# Designing a minibinder against Shewanella oneidensis MinC

The target was the probable septum site-determining protein MinC from Shewanella oneidensis.

Target sequence: MSKPSLELKGATFTLSVLHINSSDLNAVMAELDSKLAQAPQFFLGAPLVVNLSAIQDSNFNLRGLKELLLSRQLVIVGITGATTVLSNQAKTLGLAIVKAGKQTASPPPAPRQTKVLKQNIRSGQQVYAKNGDLIIFGAVGNGAEVIADGSIHIYGALRGKAMAGAAGDTTAVIIAHSLEAELVSIAGQYWLAENLQQHSSDKSGCIRLNGESLIVESLPL

Starting binder sequence: GSEQLRRELEAVQARFRRYPNVLEYAAYYFREGRRIADAAQALGDEELAREGKAFADRVHQHFYSLYLEYMRQ

This is the structural model for those sequences.
């Protein structure tokens, strides 16, 4: 039996929502350009829903906004929260009217920069989380090195080297499901494998500074 | 004092309840629980110290469980 030429299926997609809080397009685009300069690959080619709930001006230049966003490779696929007048304008521009119940708030950014890796870190590899924390869903193998200016959380075995608080943060910690490290360091205070073996087991643990000395605390599973 | 630390613990717990699966927050949640526990201990508020430590432990258990689910894929 031949495969049909098309199928109509329902699916759910998560879209970015751009909230417009001013009808002054010059100000809006200046702020957007600043955000894009800080993360130029962040929104490249992404479809957007524009929230116009803060806009009551029936003369708002929605066509202009659409064109300005497109010139930055940002495509409006729909709007939400608009007045009846702006919604009618959006329809003439080919924009979908998105129901309010489909908006999902993005979580706020982490208070510190955080690098997340979902992989094992293998011999000869080095990972550095500058100005932030490092989260690893995986193991850190012998001969591998993970470094962070903040804390390091390893949800597998740590067999290589881990250096937290590398810029001097004495409050940083190292967490691993199994502490089998060649070296651990927090803010310049370190233990080699021999020291670590005297103070820990193969259980989940947290290494931290207590004053000028490293300690290991067990973490319950 | 202890009142401020308790408000801070309640705030980070509320954020964890709202965003429990955001990996980028794991270190923040854990560190806040431990920081508050250590500060409460220094003030002699043993109950708050236990609460802060318990929160940090719960955070670790939770993200470890997410890791195990990820590994099963």

Every structure and outcome here was predicted by computation, with no binding measurement behind it.

## Q61W

Swapping Gln61 in the binder's third helix for tryptophan probably gave a poorer predicted binder, so the starting design remained the baseline. Glutamine had rested against target Pro220 and Leu221, hydrogen-bonding to the latter's backbone. Tryptophan reached target His177, Ser204 and Leu219 and moved that bond to Leu219. Elsewhere, binder Arg31 lost its links to target Ser151 and Asp169, which may have offset the wider packing.

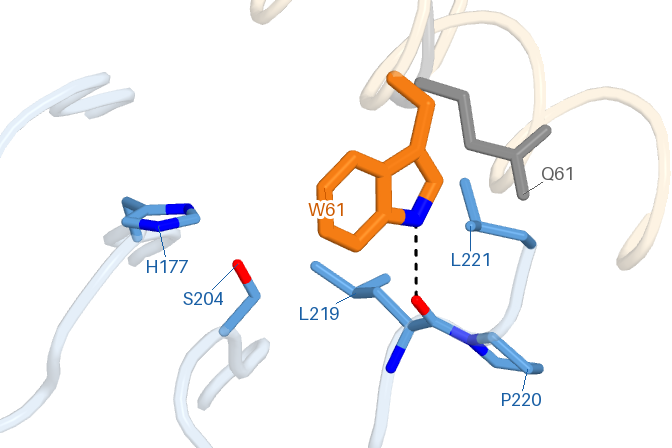
Q61W beside target His177, Leu219, Pro220 and Leu221, with the old side chain gray, the new one orange and target residues blue. These views use one predicted model apiece and draw its polar contacts as dashes; the description keeps to bonds found in a majority of the models.

## Y70I

Y70I, near the end of helix 3, had a large negative predicted effect and was dropped. Tyrosine had lain against target Lys118 and Phe137 and hydrogen-bonded to the Lys118 backbone. With isoleucine, the binder could not be placed reliably. A short, branched side chain probably could not replace an aromatic face here.

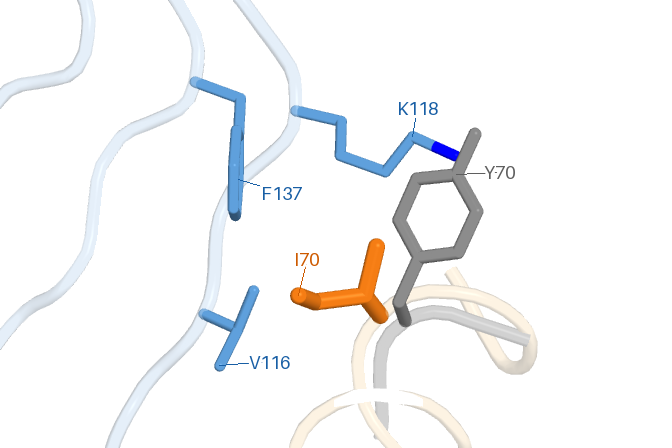
Y70I with target Val116, Lys118 and Phe137, the old binder superimposed on the new pose.

## R31Y

The helix 2 swap R31Y left the modelled interaction about as strong as before and was not kept. Arginine had formed salt bridges with target Asp133 and Asp169 and a hydrogen bond to Ser151, but sat near the target's positive Arg112. Tyrosine simply leaned on Arg112. New packing and relief from repulsion may have balanced the lost polar bonds.

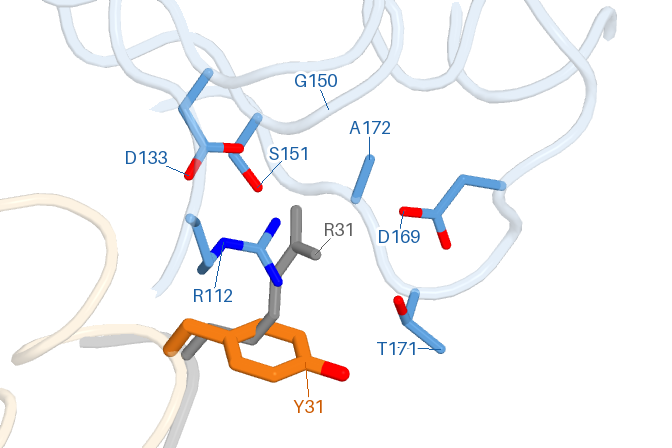
R31Y among target Arg112, Asp133, Ser151 and Asp169.

## H60D and Y70W

With H60D and Y70W together in helix 3, the modelled interface improved, and this variant became the baseline. Binder His60 had touched target Tyr155 and Leu219 and hydrogen-bonded to Ser204. Aspartate, a good acceptor, bonded to target His177 instead. Binder Trp70 preserved the packing against target Lys118 and Phe137 but lacked tyrosine's backbone bond. This comparison alone could not divide the credit between the swaps.

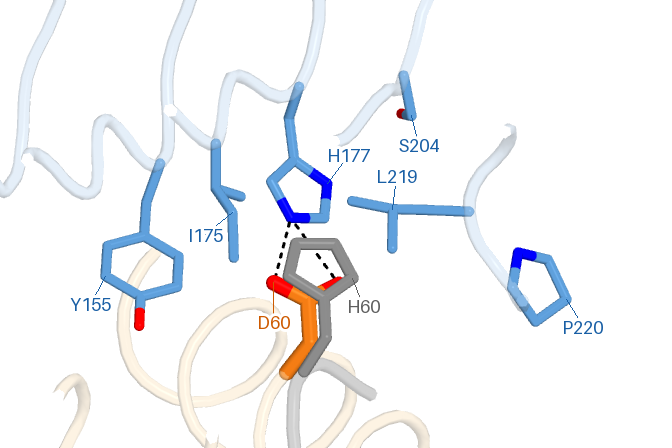
H60D near target Tyr155, His177, Ser204 and Leu219.

## Y19S and A26T

Combining Y19S, in the loop after helix 1, with A26T in helix 2 produced a far poorer predicted binder, which was discarded. Tyrosine had covered target Ser106 and Pro107, whereas serine reached only the proline. Alanine had just grazed target Ile135, His153 and Tyr155, and threonine pressed against them. Lost loop packing, crowding under the helix or both could have been responsible.

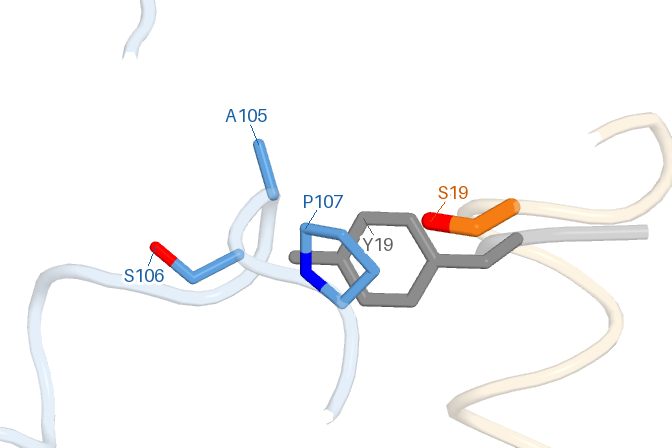
Y19S alongside target Ala105, Ser106 and Pro107.

## L23F and Y67N

The variant carrying L23F in helix 2 and Y67N in helix 3 was far inferior by the score, and the baseline stood. Binder Leu23 had contacted target Val116 and Phe137, while binder Tyr67 covered target Phe137, Tyr155 and Gly156. No dependable binding arrangement emerged afterwards. Adding bulk on one side of Phe137 while removing a ring on another plausibly disrupted this hydrophobic patch, though neither swap was tested alone.

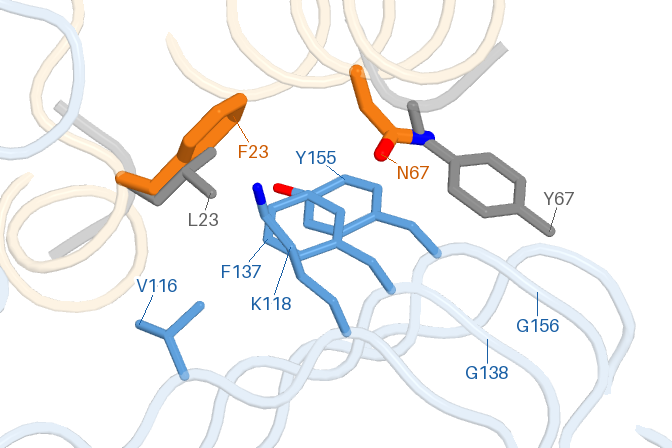
L23F and Y67N with target Val116, Phe137, Tyr155 and Gly156.

## Q61R

Q61R had an essentially neutral predicted effect and was not adopted. In this baseline, binder Gln61 only brushed target Pro220. The longer arginine lay against target Leu221 and hydrogen-bonded to its backbone. However, the binder shifted, and its Phe30 and Arg34 lost contact with that same leucine, perhaps cancelling the gain.

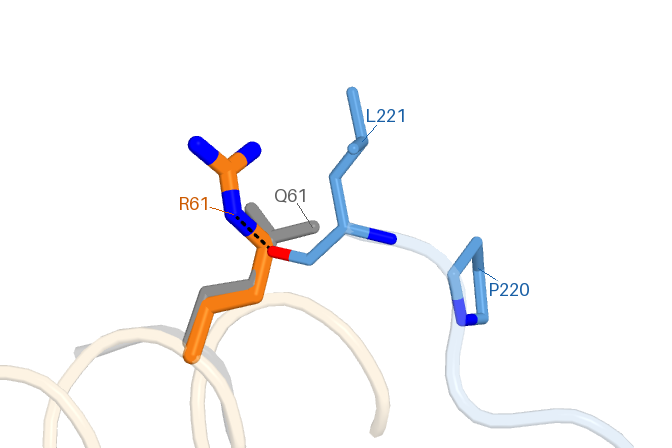
Q61R next to target Pro220 and Leu221.

## R34V

R34V in helix 2 yielded a slightly better predicted binder and was carried forward. Arginine had made a salt bridge with target Glu217 and touched Leu221, but it also placed a positive charge near target Arg208. Valine packed against Arg208 instead. Removing the repulsion seemingly counted for a little more than keeping the salt bridge.

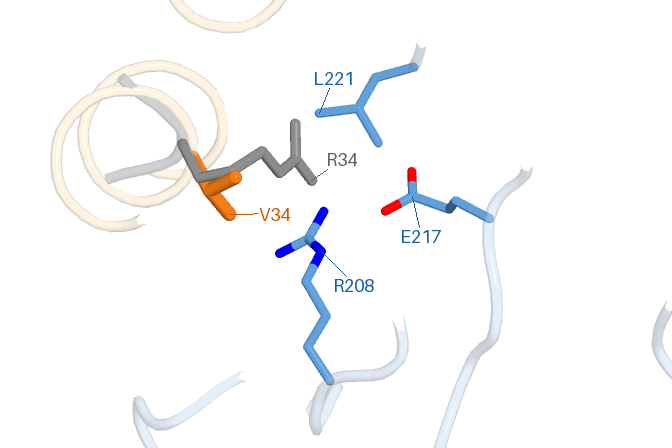
R34V with target Arg208, Glu217 and Leu221.

## Y67I

The modelled interaction got weaker with Y67I, so tyrosine stayed. Isoleucine still met target Phe137 and Tyr155 but no longer reached Gly156, and binder Leu23 lost contact with target Val116. Hydrophobicity alone appeared insufficient at a position where a long, flat ring had spanned the patch.

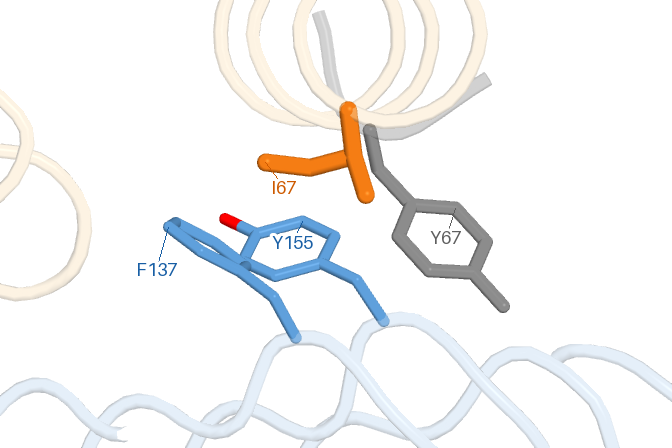
Y67I beside target Phe137 and Tyr155, with the old binder overlaid on the new pose.

## D38W and Y64N

When D38W in helix 2 was paired with Y64N in helix 3, the modelled interface deteriorated, and neither was retained. Tryptophan exchanged aspartate's salt bridge to target Arg208 for packing against Arg208 and Glu217. Asparagine still touched target Tyr155 and His177, though it offered a smaller surface than tyrosine. Either the lost charge pair or the lost ring might explain the decline.

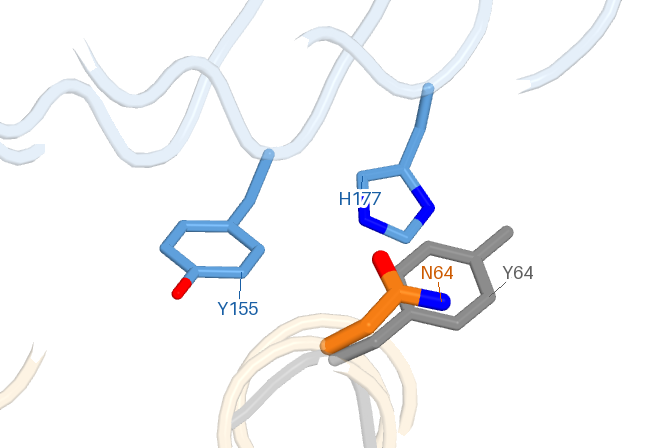
Y64N near target Tyr155 and His177, with the old binder overlaid on the new pose.

## R15V and A27V

R15V in helix 1 and A27V in helix 2 together came out about level by the score, leaving the baseline unchanged. Binder Val15 kept arginine's contact with target Pro108. Binder Val27 added target Ile135 to alanine's contacts with Asp133 and His153. Losses elsewhere, including the salt bridge from binder Arg31 to target Asp169, may have absorbed any benefit.

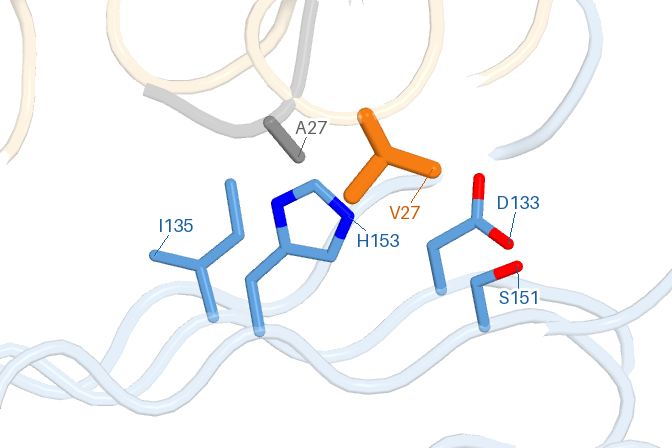
A27V among target Asp133, Ile135, Ser151 and His153.

## E24I

E24I, early in helix 2, made the modelled interaction much weaker and was rejected. Glutamate had lain against target strand residues Thr114 and Val116, while the isoleucine variant had no trustworthy placement. A stiff, branched side chain may have fitted poorly beside the strand, but the contacts did not establish a cause.

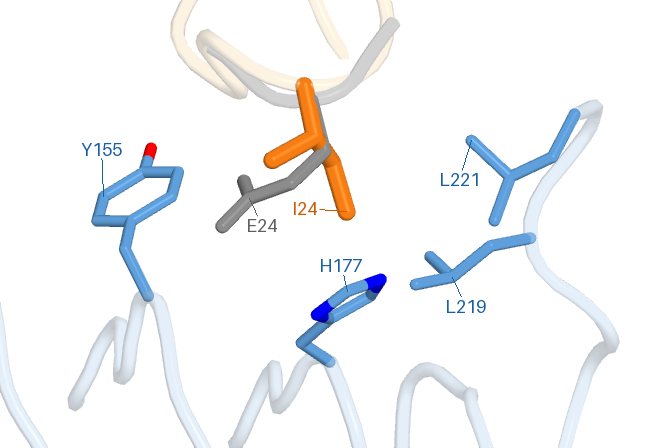
E24I with target Tyr155, His177, Leu219 and Leu221, the old binder superimposed on the new pose.

## L43A

The predicted effect of L43A in helix 2 was positive, and the swap joined the baseline. Neither leucine nor alanine made a consistent contact with the target, so the interface offered no explanation. Alanine favors helices, and an effect on the binder's own fold was one possibility.

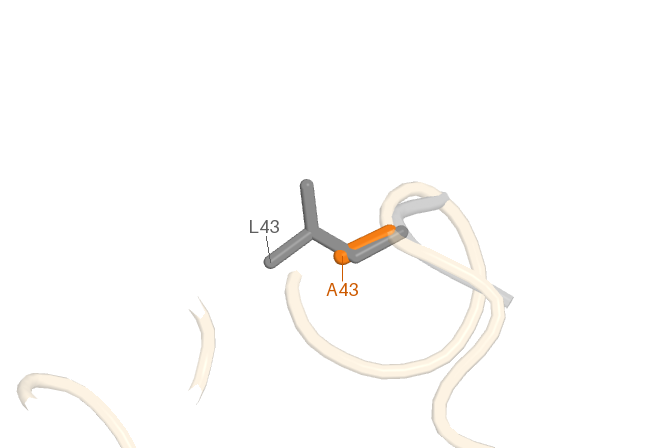
L43A with the old binder overlaid on the new pose and no target residue near enough to draw.

## Y19V

The loop swap Y19V gave neither a better nor a poorer predicted binder and was set aside. Tyrosine had run along target Ser106, Pro107 and Pro108, hydrogen-bonding to the Ser106 backbone. Valine made no lasting contact. Binder Arg15, however, gained bonds to the backbone of target Ser106 and Pro107, which may have compensated.

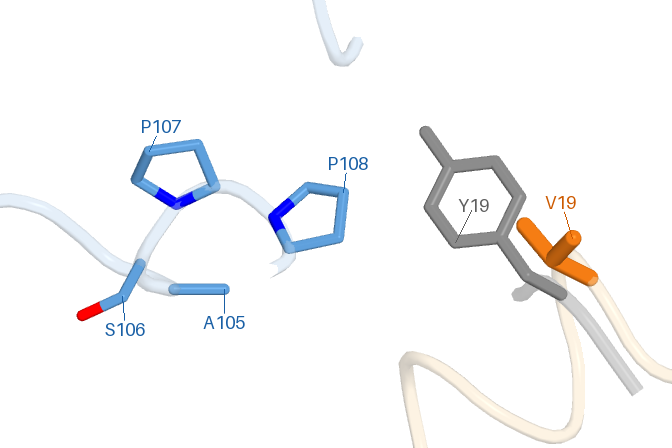
Y19V alongside target Ser106, Pro107 and Pro108.

## R18H

R18H, at the end of helix 1, was inferior by the score and was not kept. Arginine had only skimmed target Gln103 and Ala105, whereas histidine settled against target Lys102 and Ala105. Meanwhile, binder Tyr19 lost its hold on target Ser106, and binder Arg15 took over. These exchanges did not clearly account for the decline.

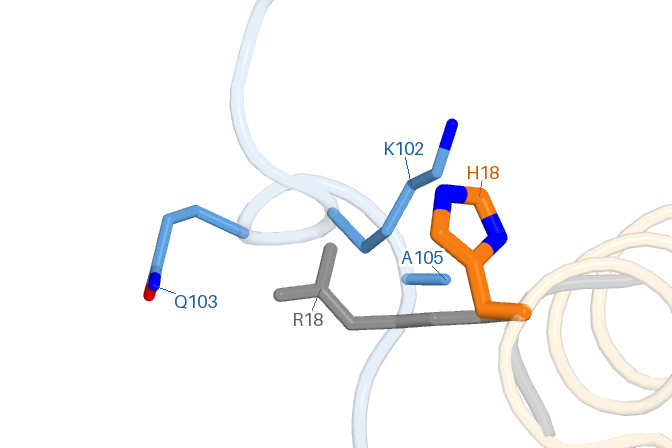
R18H near target Lys102, Gln103 and Ala105.

## V22E and A39R

The modelled interface held steady with V22E in the loop and A39R in helix 2, and the baseline was retained. Neither original residue had consistently touched the target in this baseline. Binder Glu22 now reached target Pro107, while binder Arg39 stayed unengaged. Binder Tyr19 lost its contacts with target Ser106, suggesting a reshuffling without net gain.

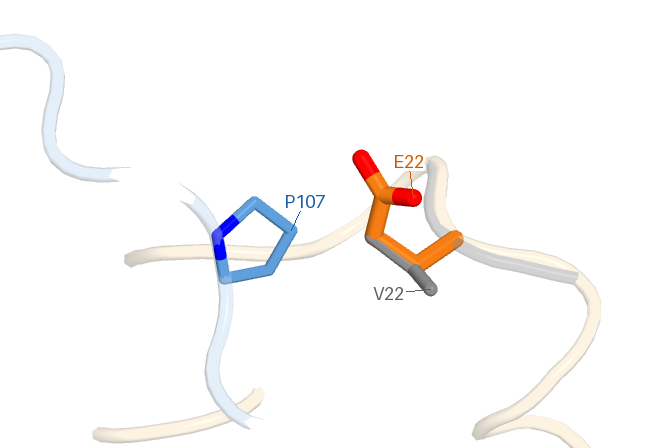
V22E beside target Pro107.

## W70Y

Restoring the original tyrosine through W70Y had almost no predicted effect, so tryptophan remained. Both rings lay against target Lys118 and Phe137, and tyrosine recovered its hydrogen bond to the Lys118 backbone. Given the earlier isoleucine result, the ring seemed to matter more than that bond. The reversal also pointed to H60D as the likelier source of the earlier paired gain, although the baseline had since changed.

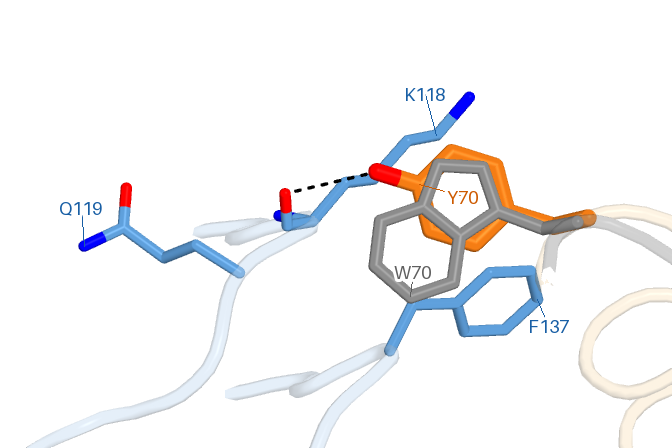
W70Y with target Lys118, Gln119 and Phe137.

## F63K

With F63K in helix 3, the modelled interface deteriorated sharply, and the swap was discarded. Phenylalanine had rested on target Tyr155, and the lysine variant could not be positioned with confidence. Replacing a nonpolar ring with a charge that prefers water probably made this patch costly to bury.

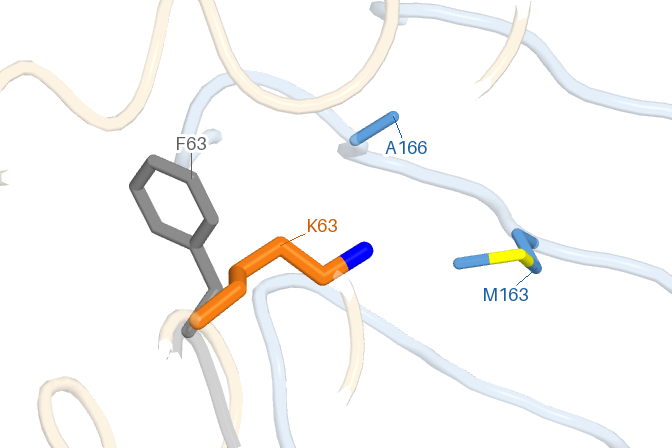
F63K with target Met163 and Ala166, the old binder superimposed on the new pose.

## A26T

On its own, A26T made a poorer predicted binder, so alanine stayed. Threonine again pressed against target Ile135, His153 and Tyr155, which alanine had scarcely reached. Binder Leu66 lost target Phe137, and binder Tyr67 lost target Gly156, suggesting that the extra bulk disturbed the seating of helix 3. This swap may therefore have contributed to the earlier decline when paired with Y19S.

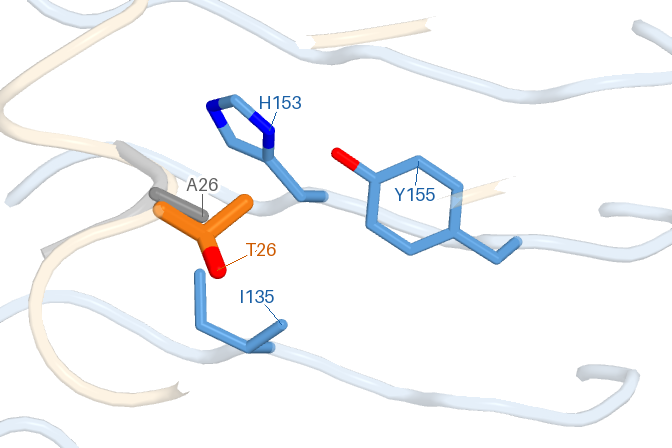
A26T among target Ile135, His153 and Tyr155.

## The final design

The best design overall carried R34V, L43A, H60D and Y70W, and it was a far better predicted binder than the start, with a confidently modelled interface.

Final binder sequence: GSEQLRRELEAVQARFRRYPNVLEYAAYYFREGVRIADAAQAAGDEELAREGKAFADRVDQHFYSLYLEWMRQ

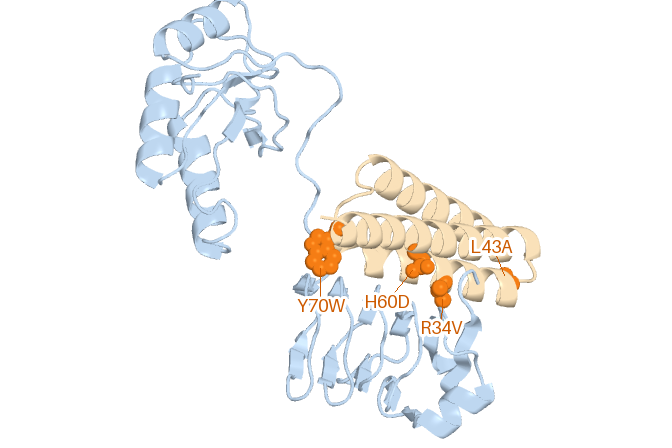
The final complex, with the target pale blue, the binder pale orange and the side chains changed by R34V, L43A, H60D and Y70W as orange spheres.

## What this target wants from a binder

The predictions favored an aromatic face on binder helix 3 over target Phe137 and Tyr155. It comprised binder Phe63, Tyr67 and either tyrosine or tryptophan at position 70, with Leu23, Tyr64 and Leu66 on the same patch. They also favored keeping binder Glu24 against target Thr114 and Val116, and a small alanine at binder position 26. Binder Phe30 packed broadly around target His153 and Ile175 but was never varied.

Among polar contacts, the preferred models paired binder Asp60 with target His177 and binder Asp38 with target Arg208. Near that arginine, neutral valine at binder position 34 was slightly preferable to another positive charge. Alanine at binder position 43 helped without any steady target contact, while binder positions 19, 31 and 61 tolerated some swaps without benefit.

The predictions argued against isoleucine at binder positions 24, 67 and 70, lysine at 63, threonine at 26 and histidine at 18. Added packing often brought no predicted gain, whereas every variant that removed an aromatic ring from the Phe137 and Tyr155 patch at binder positions 63, 64, 67 or 70 was a poorer predicted binder.